Reshaping a Minibinder Against Ribosomal Protein bS6

The target was bS6, a protein of the small subunit of the bacterial ribosome.

Target sequence: MKTGRRVYMKAYETVFITDPDIPEEDLDKITERLTGIVDNFNGKIIGVTKWGKKKLAYRIKKRTKGYYFVLNYLGNRDLTTELERVLKLDDRIIKYLTLKADEDAELDSGEEKGPEQEEKTEDMDTQNEDIKGE

The site lay mostly on its beta strands, where Val15, Ile17, Trp51, Tyr68, Val70, Leu97 and Leu99 offered nonpolar surface among polar neighbours such as Glu13, Asn72 and Lys95. A loop from Leu56 to Ile60 bordered it.

The binder was a helical protein of 82 residues. Starting sequence: QEEEEEEERDDDDDAATKLELLAILLLNRYKRLVKRMKRNPSAKARAKYESFMKKIEAMMKALRKNDPKLAEFFEEMLRAAQ

Co-folded model of the target and the binder:
């Protein structure tokens, strides 16, 4: 008699730094690969935050800058282990770190704001039309 | 040129980069805590914010003693995040 067990997910955050001269389309492919892994492990993406290109605090391995990303997601240890393996094998990833997020992060996954809208900057269309002359 | 393990080390650069990654994660958490407090103000949310700020202050105190350059970097990032 085998009863179904509930799969409990916990919230995690993984920060990673990519090579600063990687093309933007390759950045998108990296994030799509990572979110696809989350889906394959039955996890849930809470969000992907792009912190932009930043100067590293210390020049290590000849890099002085990198692109920083934070991936927030629900999952389990098998998922975090696989994400880190993929990050470690990708030469475009300079470094990465995963931590458990706080318990309230699971509440963010029910946020009603449109799904996965990465922060896009503002669209430039509407704007202030006031040409300011003054 | 193709050494499969670059480890000659130890990972000192790993340690320095890890601290920088931790700083970014802390700032990411700060932004999320502020957003949660605005979305659903409660005594529980405020207590979590205050507990987090105590950790930030303790970290800054340790950084000023142990690594002033990293402390200065973190202070600038924290100020920009507030």
């Amino acid at each position: 008699m085998k009863t179904g067990r509930r799969v409990y997910m916990k919230a995690y955050e993984t920060v990673f730094i990519t090579d600063p001269d990687i093309p933007e389309e390759d950045l998108d492919k990296i994030t799509e690969r990572l979110t696809g892994i989350v889906d394959n492990f039955n996890g849930k993406i809470i969000g992907v935050t792009k912190w932009g290109k930043k100067k590293l605090a210390y020049r290590i391995k000849k890099r002085t800058k990198g692109y920083y990303f934070v991936l927030n997601y629900l999952g389990n240890r098998d998922l975090t282990t696989e994400l880190e393996r993929v990050l470690k094998l990708d030469d475009r990833i300079i470094k990465y770190l995963t931590l458990k997020a706080d318990e309230d992060a699971e509440l963010d996954s029910g946020e009603e704001k449109g799904p996965e809208q990465e922060e896009k900057t503002e669209d430039m269309d509407t704007q202030n039309e006031d040409i300011k002359g003054e | 040129q193709e050494e499969e393990e670059e480890e000659e080390r130890d990972d000192d650069d790993d340690a320095a980069t890890k601290l920088e990654l931790l700083a970014i994660l802390l700032l990411n958490r700060y932004k999320r805590l502020v957003k949660r407090m605005k979305r659903n103000p409660s005594a529980k949310a405020r207590a979590k914010y205050e507990s987090f700020m105590k950790k930030i202050e303790a970290m800054m105190k340790a950084l000023r003693k142990n690594d002033p350059k990293l402390a200065e970097f973190f202070e600038e990032m924290l100020r920009a995040a507030q």

Its first helix lay across the strands, and its third reached the target's Lys54 and Ala57. Every structure and every effect on binding described here came from computer prediction, with nothing measured. Each trial was built on the best design so far, the template, and compared with it. Changes always refer to binder residues.

Trial 1 combined Asp14Ala and Asp67Arg, and predicted affinity stayed about level. In the first helix, alanine gave up a salt bridge to the target's Lys95. In the binder's loop, arginine merely grazed the target's Tyr58, to which aspartate had made a hydrogen bond. The pose shifted, but neither polar link seemed essential. The template remained.

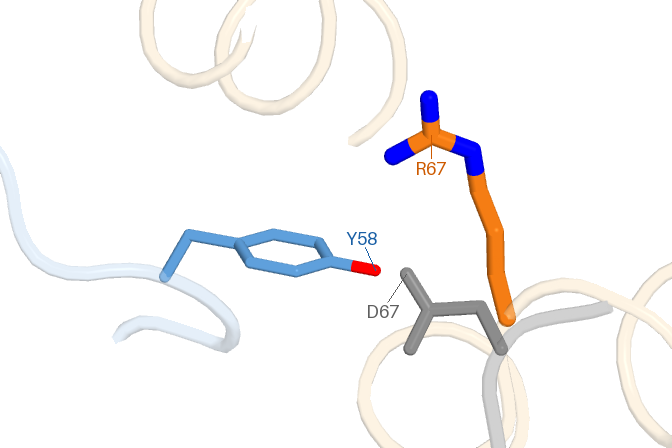
Asp67Arg beside the target's Tyr58, with the old binder laid onto the new pose; in the close-ups, old side chains are gray, new ones orange and target residues blue. Each close-up shows one of several predicted models, with close polar atoms joined by dashes; a bond that most other predictions lack is treated as absent in the text.

Trial 2 made Asp67Asn alone, with computed binding essentially unchanged. Asparagine has nearly the shape of aspartate without its charge, and it preserved the hydrogen bond to the target's Tyr58. A negative charge appeared unnecessary here, and the change was not kept.

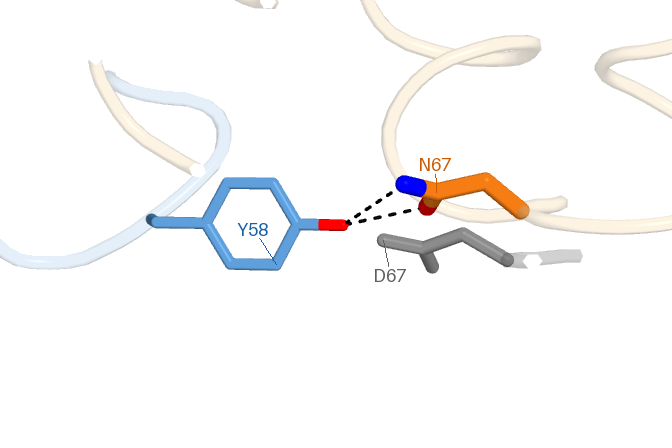
Asp67Asn with the target's Tyr58.

With Met60Arg in trial 3, predicted affinity increased. Neither side chain at this second-helix position made steady contact with the target. Elsewhere, the binder's Leu22 gained packing on the target's Leu99 and its Asp67 on Tyr58, while its Glu20 lost packing on Leu56. The effect was presumably indirect, and the contacts do not establish its cause. This design became the template.

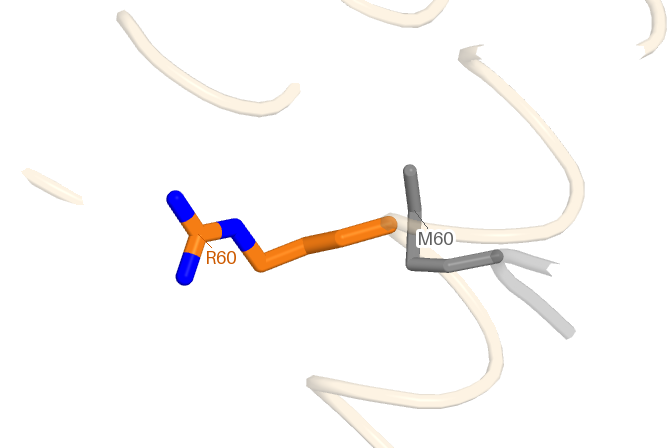
Met60Arg, with no target residue near enough to draw.

Trial 4 paired Leu70Glu with Met77Leu, and computed binding went down sharply. In the third helix, Leu70 had rested against the target's Ala57 and Tyr58, and Met77 against Trp51 and Lys54. Neither replacement made steady contact, and the pose moved. Charged glutamate is a poor substitute for nonpolar packing, and branched leucine lacks methionine's flexible reach, so either could have contributed. Both were dropped.

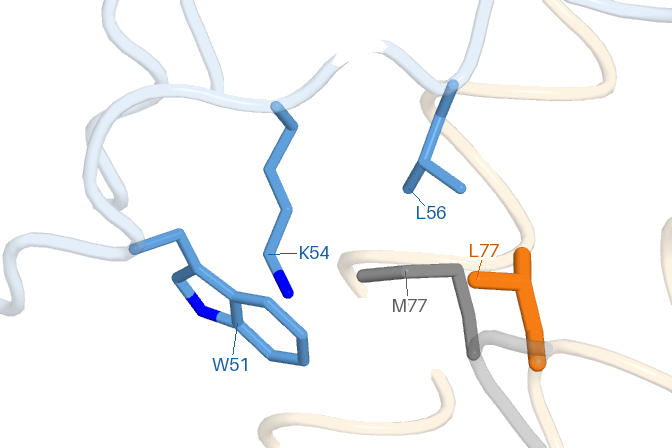
Met77Leu with the target's Trp51, Lys54 and Leu56.

Predicted affinity decreased in trial 5, which joined Arg39Asn to Met77Leu. Asparagine lost the salt bridge that Arg39, in the first helix, had made with the target's Glu116. Leucine still touched the target's Lys54 but missed Trp51, and the binder's Phe73 and Ala81 lost their contacts with Tyr68 and Trp51, respectively. Methionine may suit this spot better, although its replacement was never tested alone. The template stood.

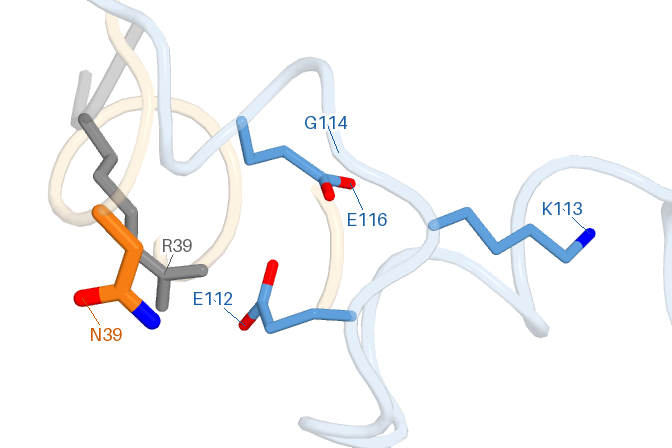
Arg39Asn with the target's Glu112, Lys113, Gly114 and Glu116.

In trial 6, Ala16Met and Arg32Ser, both in the first helix, sent computed binding down. Methionine lay against the target's Tyr58, as alanine had. Arg32 had rested on the target's Asn72, whereas serine touched Leu107 in a shifted pose, and the binder's Arg36 lost its salt bridge to Asp108. Added bulk at one position or lost bulk at the other might have disturbed the fit. Neither was retained.

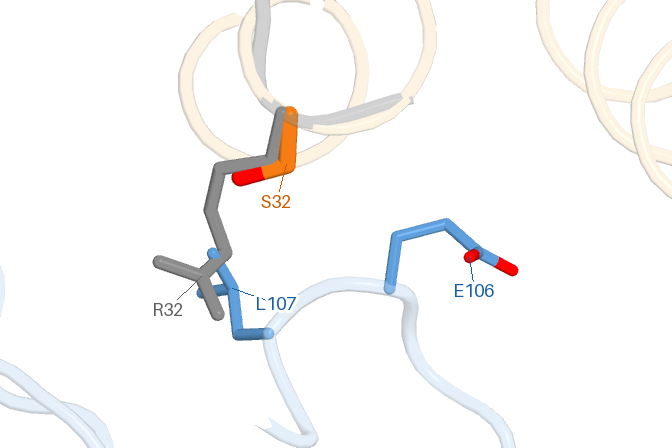
Arg32Ser with the target's Glu106 and Leu107, the old binder laid onto the new pose.

Trial 7 introduced Glu57Arg, and predicted affinity held steady. This second-helix position had no lasting contact with the target before or after, which may be why reversing its charge mattered little. The binder's Leu70 lost contact with the target's Tyr58 at no evident cost, and the template stayed.

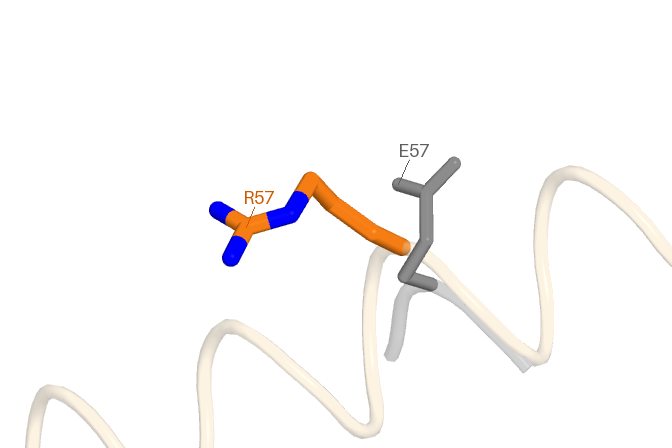
Glu57Arg, the old binder laid onto the new pose, with no target residue close enough to show.

Thr17Ile and Lys35Gln, in trial 8, left computed binding much as it was. In the first helix, isoleucine kept threonine's contact with the target's Ile60 and also reached Lys95, whose long side chain offers nonpolar surface. Glutamine gave up lysine's faint touch on the target's Glu112. The extra packing brought no net gain, and the pair was set aside.

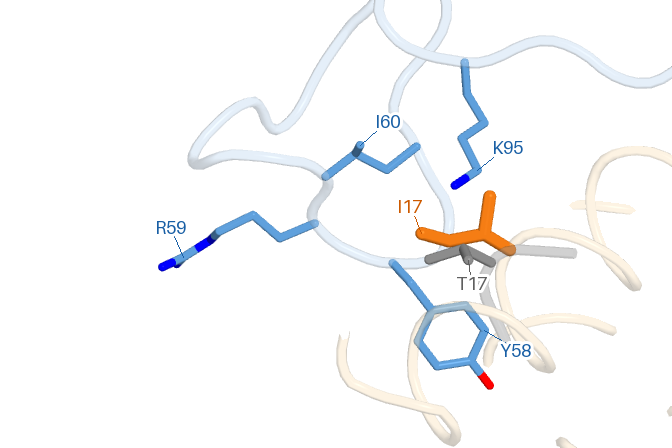
Thr17Ile with the target's Tyr58, Arg59, Ile60 and Lys95.

Trial 9 made the single change Phe73His, and predicted affinity decreased steeply. From the third helix, phenylalanine had pressed against the target's Ala57 and Tyr68, but histidine kept only Ala57. The pose shifted, and the binder's Asp67, Met77 and Ala81 lost packing on Tyr58, Lys54 and Trp51, respectively. A smaller, more polar ring apparently could not seat this helix as well. Phenylalanine stayed.

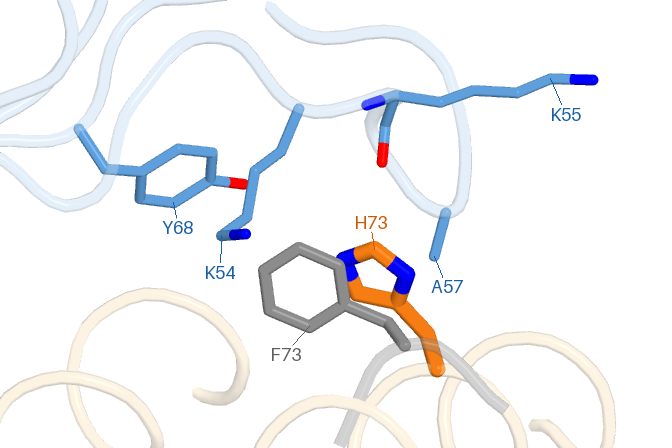
Phe73His with the target's Lys54, Lys55, Ala57 and Tyr68.

Computed binding went up in trial 10, with Glu20Gln and Ile24Val in the first helix. Glutamine kept the hydrogen bond to the backbone of the target's Ala57, lost the one to Tyr68 and added packing on Leu56. Valine touched the target's Val15, Trp51 and Tyr68, just as isoleucine had. Nearby, the binder's Asn28 gained a hydrogen bond and packing with Trp51. A neutral amide may be easier to bury than a carboxylate, and valine may have fitted more comfortably, but their effects could not be separated. Both entered the template.

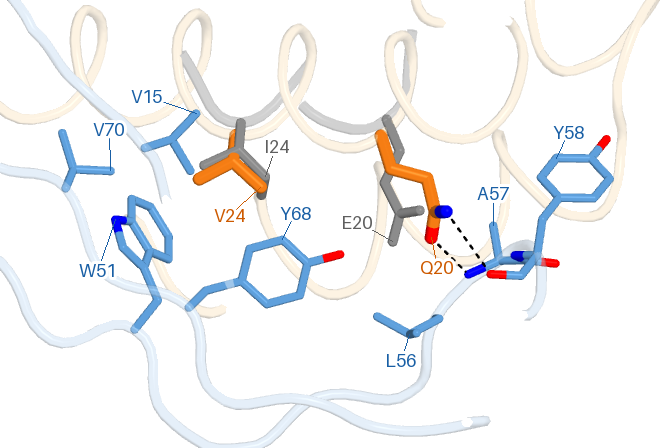
Glu20Gln and Ile24Val with the target's Val15, Trp51, Leu56, Ala57, Tyr58, Tyr68 and Val70.

Trial 11 brought Asn28Leu together with Arg32Lys, and predicted affinity decreased greatly. Leucine retained packing on the target's Trp51 and Val70 but could not make asparagine's hydrogen bonds to Trp51 and Asn72. Lysine lost arginine's contact with Asn72. The pose shifted, and other first-helix contacts with Val15, Glu13 and Trp51 disappeared. The amide had plausibly helped position the helix, though the lysine may share responsibility. The template was kept.

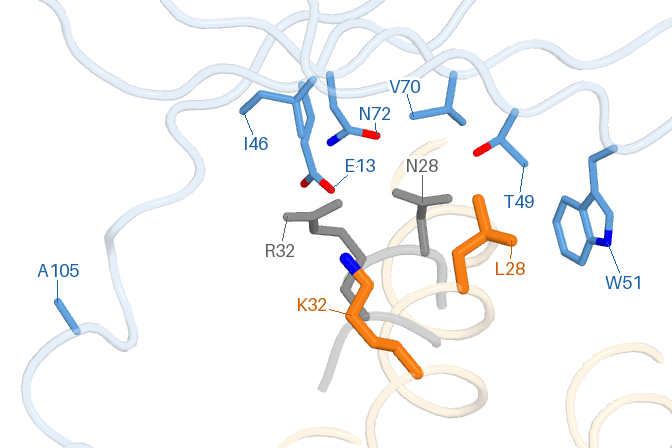
Asn28Leu and Arg32Lys with the target's Glu13, Ile46, Thr49, Trp51, Val70, Asn72 and Ala105.

For Arg32Leu and Glu76Asp in trial 12, computed binding hardly moved. Leucine only brushed the target's Thr49 and Asn72, and the shorter aspartate in the third helix lost a marginal contact with Lys55. Arginine thus seemed dispensable at position 32, which points tentatively to Asn28Leu as the costlier change in the previous trial. Neither change was adopted.

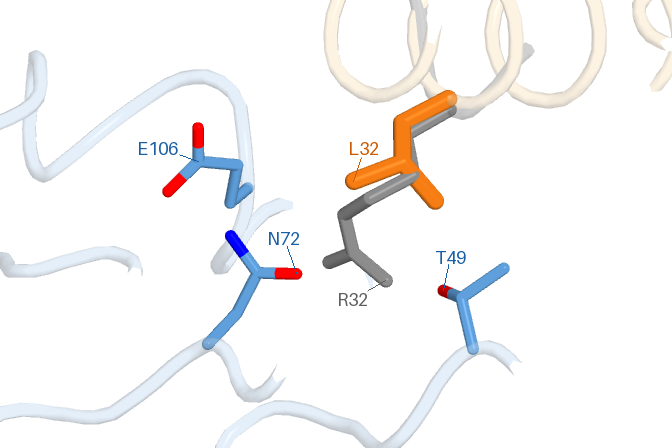
Arg32Leu with the target's Thr49, Asn72 and Glu106, the old binder laid onto the new pose.

Trial 13 tested Arg36Ile with Ala81Leu, and computed binding went down. In the first helix, arginine had touched the target's Asp104 and formed a salt bridge with Asp108, whereas isoleucine could only rest against Asp108. At the binder's far end, leucine met the target's Trp51 as alanine had, but the pose shifted and the binder's Lys31 left that ring. Lost charge pairing or crowding could explain the decline. Both changes were discarded.

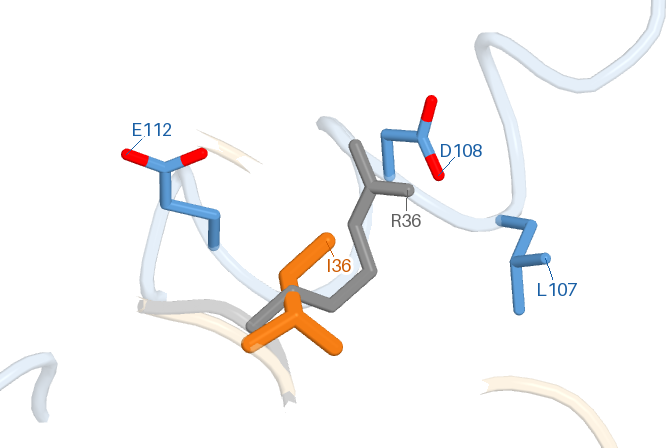
Arg36Ile with the target's Leu107, Asp108 and Glu112, the old binder laid onto the new pose.

Predicted affinity was about the same after Leu22Arg and Lys69Thr in trial 14. In a shifted pose, arginine lay against the target's Leu99, where leucine had touched Leu97; its long carbon stem may have supplied similar packing. In the third helix, threonine preserved lysine's contact with the target's Tyr58. The template did not change.

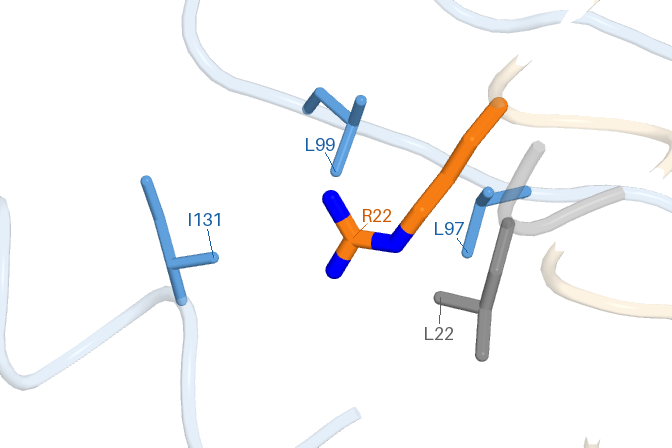
Leu22Arg with the target's Leu97, Leu99 and Ile131.

In trial 15, Leu22Thr and Val24Trp drove computed binding far down. The short threonine scarcely reached the target's Leu97. Tryptophan kept contact with Trp51 and Tyr68, added Lys54 and a hydrogen bond to Tyr68, and lost Val15. The pose shifted, breaking hydrogen bonds from the binder's Asn28 to Asn72 and from its Arg29 to the backbone of Lys100. The ring was probably too large for a space that accepted valine and isoleucine, although threonine may also have hurt. Neither was carried forward.

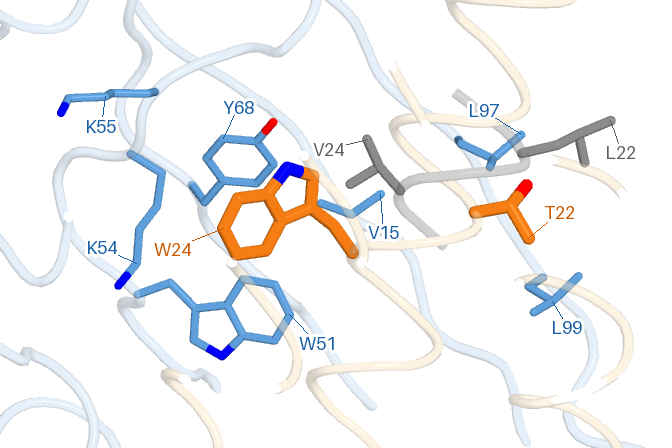
Val24Trp and Leu22Thr with the target's Val15, Trp51, Lys54, Lys55, Tyr68, Leu97 and Leu99.

Trial 16 combined Asp14Gln and Leu78Tyr, and predicted affinity increased. Glutamine traded the salt bridge with the target's Lys95 for a glancing touch, while position 78, in the third helix, had no steady target contact with either side chain. The binder's Leu70 also lost packing on Ala57. These contacts leave the gain unexplained. Both changes were kept.

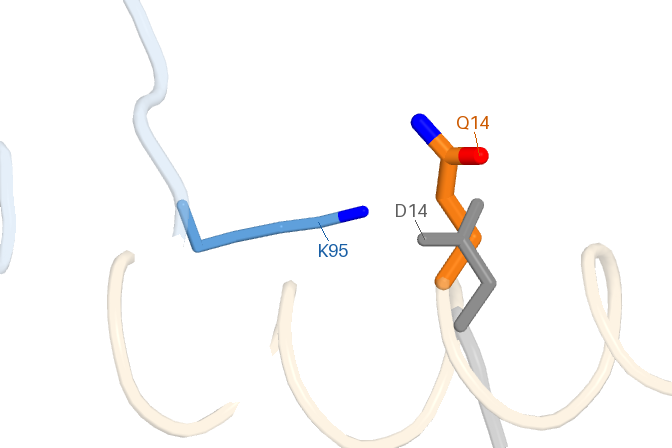
Asp14Gln with the target's Lys95, the old binder laid onto the new pose.

That design was the best overall, carrying Asp14Gln, Glu20Gln, Ile24Val, Met60Arg and Leu78Tyr. Its predicted affinity was far above that of the starting design, and its interface was modelled with confidence.

Final sequence: QEEEEEEERDDDDQAATKLQLLAVLLLNRYKRLVKRMKRNPSAKARAKYESFMKKIEAMRKALRKNDPKLAEFFEEMYRAAQ

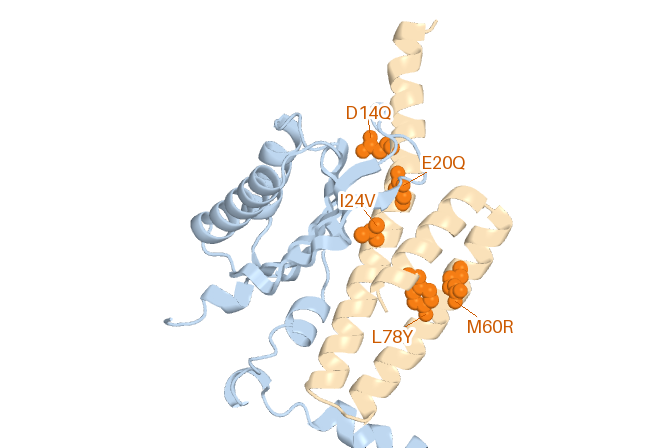
The whole final complex, with the target pale blue, the binder pale orange and the side chains that differ from the start as orange spheres.

What did the predictions favor against this target? They favored a first helix with a nonpolar face on the strands: the binder's Leu21 and Leu25, never varied, covered the target's Val15, Ile17, Val70, Leu97 and Leu99, with a compact aliphatic residue at binder position 24. Neutral amides accompanied that face, Gln20 bonding to the backbone of the target's Ala57 and Tyr58, and Asn28 to Thr49, Trp51 and Asn72. The binder's Arg29, also untested, paired with Glu13. From the third helix, the clearest preference was for phenylalanine at 73 against the target's Ala57 and Tyr68, with more tentative support for methionine at 77 against Trp51 and Lys54.

The predictions argued against histidine at binder position 73 and, from paired changes only, against a bulky ring at 24, leucine at 28 or 77, glutamate at 70, and removing the arginines at 36 and 39 that faced acidic target residues. They were tolerant of losing the charge at 14 or 67. Above all, they favored preserving the fit of both helices around the target's Trp51 and Tyr68.